# Side-chain replacements in a nanobody designed against a Paenibacillus alvei transglycosylase

Target, transglycosylase from Paenibacillus alvei (possibly a single domain): MSGIVTTCDTGCGKQFTIDDFQHLDVDNGKVKTYFICPHCKQEYLVFYADDEVRRLQWNIGVVQQLFADPRANHIEAARMESKIKEAIKARMDELRIQIEGEATT

Starting nanobody, numbered sequentially along the chain: EVQLVESGGGLVQPGGSLRLSCAASGRTSSIYDMGWFRQAPGQEREFVALIIWSSGRADYSDSAKGRFTISRDNAKNTVYLQMNSLKPEDTGVYFCAAGNAINPYSFYWGQGTQVTVSS

Backbone model:
Amino acid sequence: MSGIVTTCDTGCGKQFTIDDFQHLDVDNGKVKTYFICPHCKQEYLVFYADDEVRRLQWNIGVVQQLFADPRANHIEAARMESKIKEAIKARMDELRIQIEGEATT
Amino acid sequence: EVQLVESGGGLVQPGGSLRLSCAASGRTSSIYDMGWFRQAPGQEREFVALIIWSSGRADYSDSAKGRFTISRDNAKNTVYLQMNSLKPEDTGVYFCAAGNAINPYSFYWGQGTQVTVSS
Repeated sequence: MSGIVTTCDTGCGKQFTIDDFQHLDVDNGKVKTYFICPHCKQEYLVFYADDEVRRLQWNIGVVQQLFADPRANHIEAARMESKIKEAIKARMDELRIQIEGEATT
Repeated sequence: EVQLVESGGGLVQPGGSLRLSCAASGRTSSIYDMGWFRQAPGQEREFVALIIWSSGRADYSDSAKGRFTISRDNAKNTVYLQMNSLKPEDTGVYFCAAGNAINPYSFYWGQGTQVTVSS
């Protein structure tokens, strides 16, 4: 039973283990995933996901299964995986700006 | 670590029904959606259905719409796939999958359960 150890850099400065994620519906089909420092309750965003992010994640899941197939072109699978990762990150970044920018304006 | 265990596969005649189950255990708070893929021999795994863990909102492939229903039981950390009006083309291994908040570029996967639709 292991988790990721991190430091509450924005909050109390104490170390804690990340193993209790929160998932909140923030708009139609958009979900905020975050964790909380157990000592000071500081929130830490992991990502926002919408239908596009989920579709891309499902696509990358299919591509990743090709690495277990000895008949598949693993060089091409790695290229496809890299492109999908970039798309996921780009959409997640866009969503964060949209959702958090709306809240600050 | 999260483990996903599928059950409910079997042999059924065309037009029949099956209900698949997938039970999640371990660090289940890292799951933010769950769903089903299927794979026929010689084919890539294909998306069938998903359910968003927090809201219960579902999404389906074109081939599943109108015939399959995904649902969840929050207390049991379990998702179900009710498959109706089954066709021979639905034959394959059905894999449970879950989104992974620890690594959003990867999935938790089950071992698969065989569904065979033939007369």

All structures and effects on binding described here were computed, so they are plausible estimates and not measurements.

## 1. A101N

A101N, in CDR3, was predicted to be deleterious. Asparagine kept alanine's contact with target Phe21 and reached target Thr33, but binder Ser29 lost its hydrogen bonds to target Phe21 and His23. A larger, polar group may have fitted poorly beside the aromatic ring. The starting design remained the baseline.

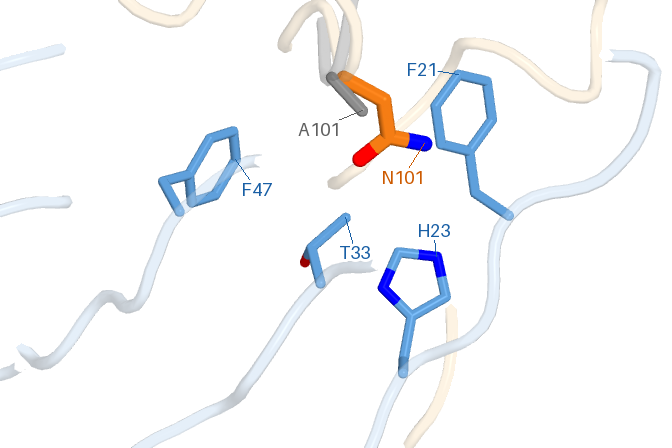
A101N near target Phe21, His23, Thr33 and Phe47, with the old side chain in gray, the new one in orange and target residues in blue. Dashes in these pictures mark polar contacts in a single prediction; a bond that most other predictions lack is treated as absent in the text.

## 2. I52Y + A101V

The pair I52Y + A101V was also predicted to be deleterious and was dropped. Tyr52 in CDR2 still lay against target Arg54, and Val101 against target Phe21. Despite some gains elsewhere, CDR1 lost two hydrogen bonds and binder Phe47 left target Trp58. Neither replacement could be blamed individually.

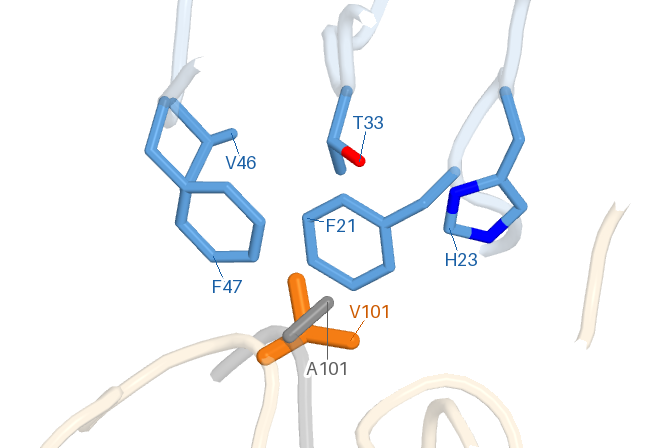
A101V with target Phe21, His23, Thr33, Val46 and Phe47.

## 3. L50P + Y105W

For L50P + Y105W the prediction was deleterious, leaving the baseline unchanged. Pro50 in CDR2 still touched target Trp58. Trp105 in CDR3 preserved tyrosine's contacts with target Gln64, Lys85 and Ile88 and added Lys89. Proline, which lacks a backbone NH, may have strained its strand, although its effect was not isolated.

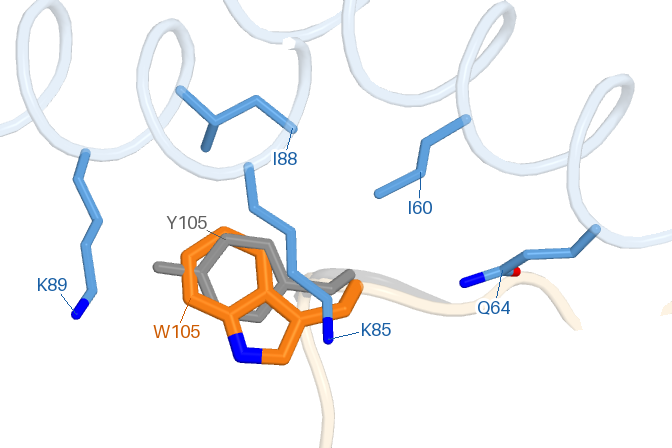
Y105W among target Ile60, Gln64, Lys85, Ile88 and Lys89.

## 4. S106H

S106H was predicted to be neutral and was not retained. This CDR3 serine had only grazed target Gln64, whereas histidine rested against it and formed a hydrogen bond. The extra bond may have done little more than replace bonds to water.

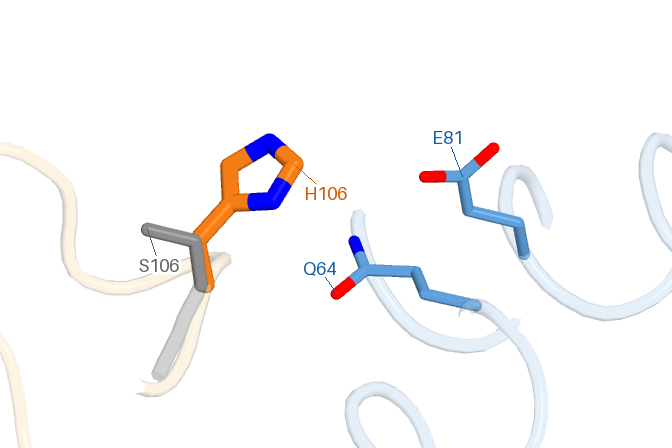
S106H near target Gln64 and Glu81.

## 5. I52W + S55K

Two CDR2 replacements, I52W + S55K, were together predicted to be neutral, and the baseline stood. Tryptophan took over isoleucine's contact with target Arg54, and lysine met target Asp25 more fully than serine had. Binder Ser29 and Ser54 lost hydrogen bonds, possibly cancelling any gain.

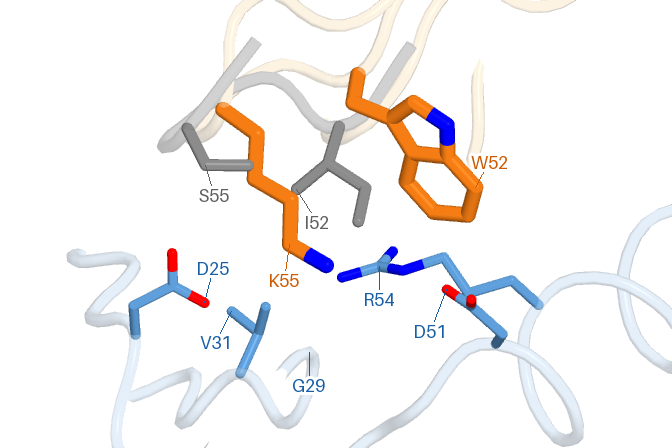
I52W + S55K with target Asp25, Gly29, Val31, Asp51 and Arg54.

## 6. D33R + F107K

D33R + F107K was predicted to be strongly deleterious and was discarded. No reliable binding arrangement emerged. In the baseline, Asp33 in CDR1 lay near target Arg54 and Trp58, and Phe107 in CDR3 covered target Gln57 and Trp58. Charge repulsion from Arg54, loss of aromatic packing, or both could have been responsible.

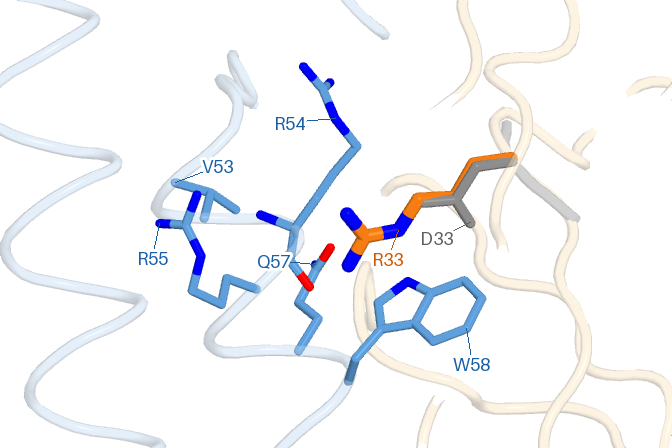
D33R laid onto the earlier design's pose, with target Arg54, Arg55, Gln57 and Trp58.

## 7. Y32F

The predicted effect of Y32F, in CDR1, was neutral, so tyrosine stayed. Phenylalanine gave up the hydrogen bond to target Gln57 but kept the ring contacts with target His23, Phe47 and Gln57. The ring therefore appeared to matter more than the hydroxyl.

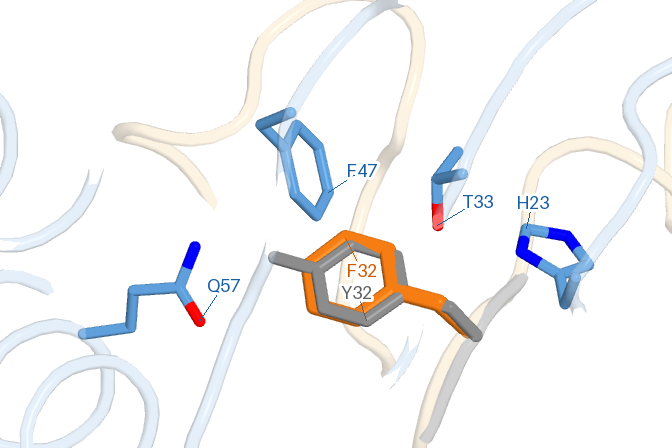
Y32F with target His23, Thr33, Phe47 and Gln57.

## 8. R27S + S29E

R27S + S29E, both in CDR1, was predicted to be deleterious and was set aside. Ser27 lost arginine's hydrogen bond to the backbone of target Ser2. Ser29 had bonded to target Asp19, Phe21 and His23, whereas Glu29 merely leaned on Asp19. A carboxylate was probably ill suited to this acidic loop, though the two replacements were not separated.

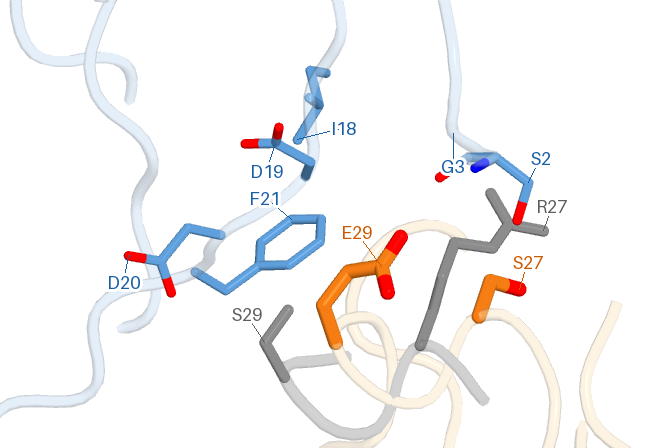
R27S + S29E near target Ser2, Gly3, Asp19, Asp20 and Phe21.

## 9. A101Q

A101Q was predicted to be strongly deleterious and was rejected. Where alanine had nestled against target Phe21, glutamine left the complex without a dependable model. Together with the asparagine variant, this suggested little tolerance for larger polar side chains here.

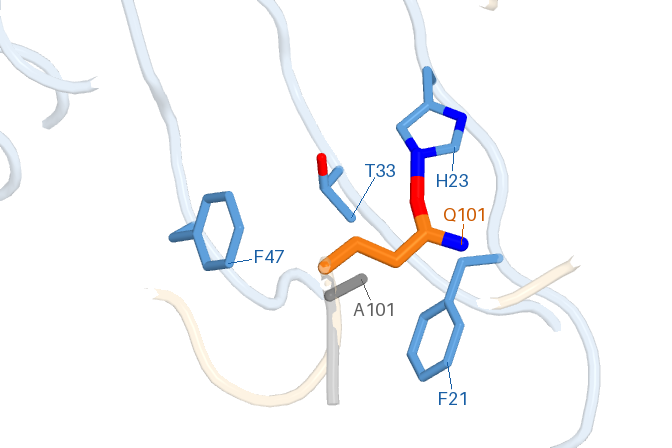
A101Q with target Phe21, His23, Thr33 and Phe47.

## 10. A101K + S106N

A strongly deleterious effect was likewise predicted for A101K + S106N, which was not kept. The nanobody could not be placed with confidence, so the new contacts were unknown. Crowding of target Phe21 by lysine would fit the earlier variants at position 101, but a contribution from Asn106 near target Gln64 could not be excluded.

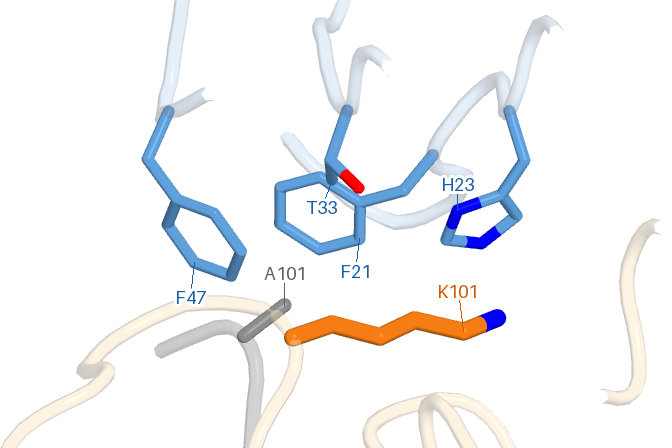
A101K with target Phe21, His23, Thr33 and Phe47.

## 11. I52D

I52D was predicted to be deleterious, and isoleucine was kept. Aspartate exchanged packing against target Arg54 for a salt bridge with it, while binder Ser54 lost its hydrogen bond to target Asp25. The ion pair may not have repaid the loss of nonpolar contact and the cost of stripping water from the charges.

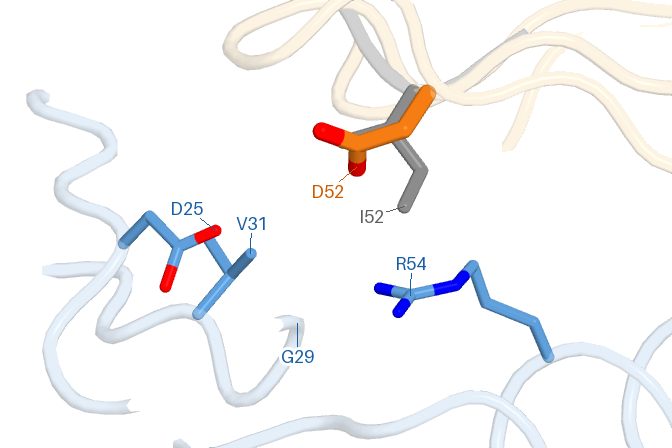
I52D with target Asp25, Gly29, Val31 and Arg54.

## 12. G99T + I102Y

G99T + I102Y, both in CDR3, was predicted to be beneficial and became the new baseline. Ile102 had touched only target Phe21, but tyrosine also reached Ile4 and Ile18 and hydrogen-bonded to the Ile18 backbone. Thr99 brushed target Gln57, where glycine had made no stable contact, and binder Asp33 gained a salt bridge with target Arg54. Fuller coverage of the hydrophobic patch was a plausible cause, although neither replacement was tested alone.

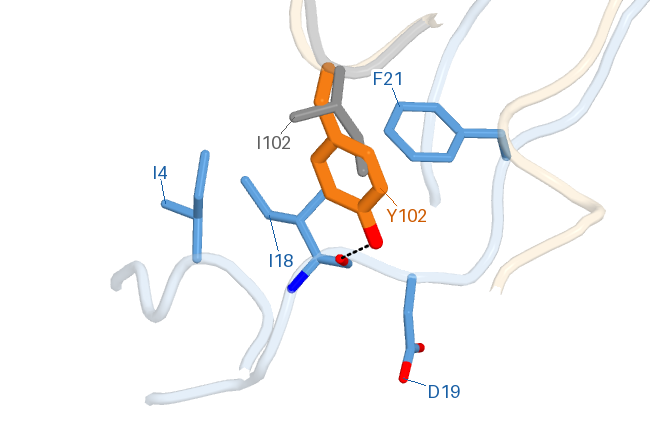
I102Y with target Ile4, Ile18, Asp19 and Phe21.

## 13. S106T

Added to this baseline, S106T was predicted to be beneficial and was carried forward. Serine had skimmed target Gln64, and threonine made no lasting target contact, so direct contacts did not explain the result. Elsewhere, binder Tyr32 gained a hydrogen bond to target Arg54, and framework Trp109 gained one to the backbone of target Gly61. The branched side chain may have steadied CDR3.

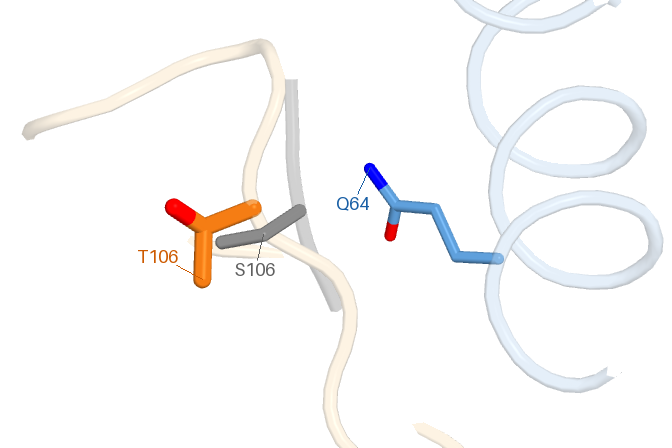
S106T near target Gln64.

## 14. F107R

F107R was predicted to be deleterious, and the baseline kept phenylalanine. Arginine still met target Gln57 and Trp58 and bonded to the Gln57 backbone, but lost contact with Gly61. The two hydrogen bonds gained with S106T disappeared, as did the salt bridge from binder Asp33. This helix face seemed better suited to an uncharged ring.

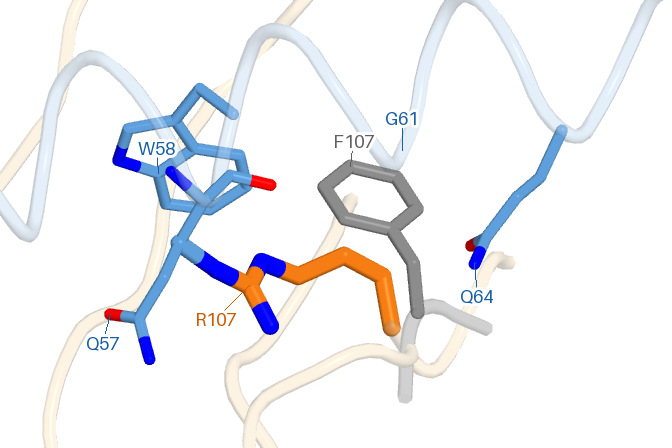
F107R with target Gln57, Trp58, Gly61 and Gln64.

## 15. T99W

The prediction for T99W was deleterious, so threonine stayed. Tryptophan turned a marginal contact with target Gln57 into close packing and a hydrogen bond. However, binder Tyr32 and Trp109 lost their hydrogen bonds to target Arg54 and Gly61, suggesting that the bulky ring disturbed the surrounding fit.

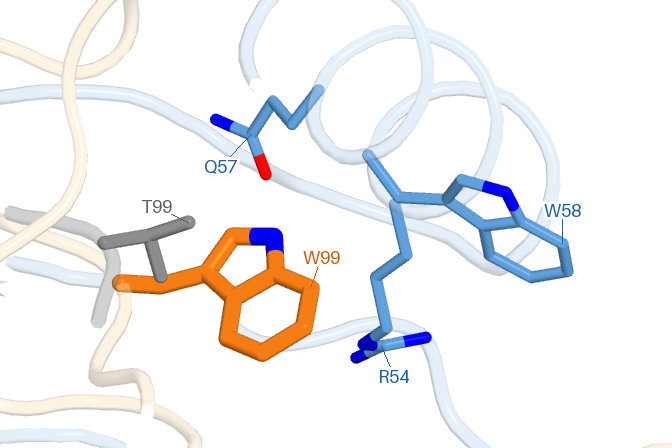
T99W with target Arg54, Gln57 and Trp58.

## 16. G35E

G35E, in CDR1, was predicted to be strongly deleterious and was rejected. Like glycine, glutamate made only slight contact with target Trp58, but the nanobody shifted on the target. Binder Tyr32 lost its contact with target Phe47 and its hydrogen bond to Arg54, and binder Asp33 lost its salt bridge. There was probably no room for a long, charged side chain.

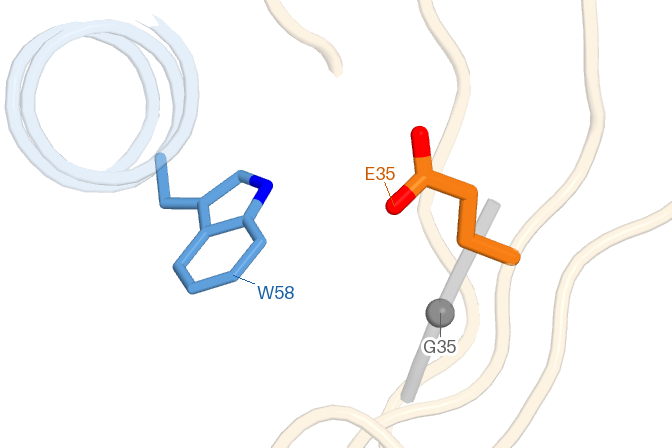
G35E beside target Trp58.

## Final design and features favored by the target

The best design was variant 13, carrying G99T + I102Y + S106T. It had a confidently modelled interface and was predicted to bind far better than the starting nanobody.

Final sequence: EVQLVESGGGLVQPGGSLRLSCAASGRTSSIYDMGWFRQAPGQEREFVALIIWSSGRADYSDSAKGRFTISRDNAKNTVYLQMNSLKPEDTGVYFCAATNAYNPYTFYWGQGTQVTVSS

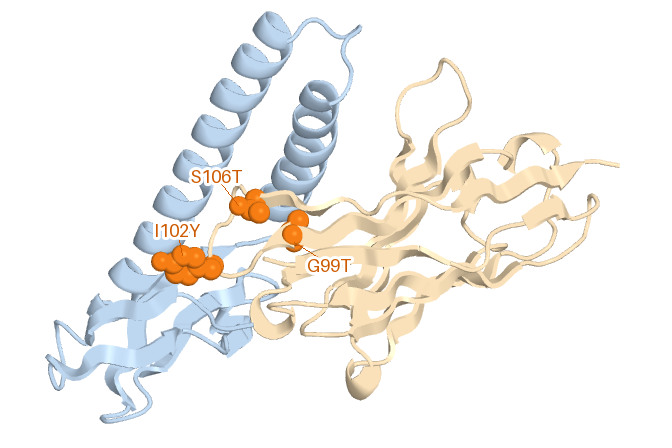
The final complex, with the target in pale blue, the binder in pale orange and the side chains that differ from the start as orange spheres.

The predictions favored aromatic and nonpolar side chains over two target surfaces. Binder Phe37, Phe47, Leu50, Phe107 and Trp109 covered the helix bearing target Trp58, Gly61 and Val62. Binder Tyr102 spanned target Ile4, Ile18 and Phe21, with a small Ala101 beside it. Between these surfaces, an aromatic ring at binder position 32 met target His23 and Phe47, while binder Pro104 and Tyr105 reached target Met92, Lys85 and Ile88.

Polar anchors joined binder Ser29, Asp33, Arg45 and Arg57 to target Asp19, Arg54, Gln65 and Asp51, respectively. In the binder, the predictions also favored threonine at 106, a nonpolar side chain at 52, modest size at 99 and glycine at 35. They disfavored larger polar side chains at 101, acidic ones at 35 and 52, and a positive charge at 107. A new hydrogen bond or salt bridge was not in itself enough to improve predicted binding, particularly when established contacts were lost.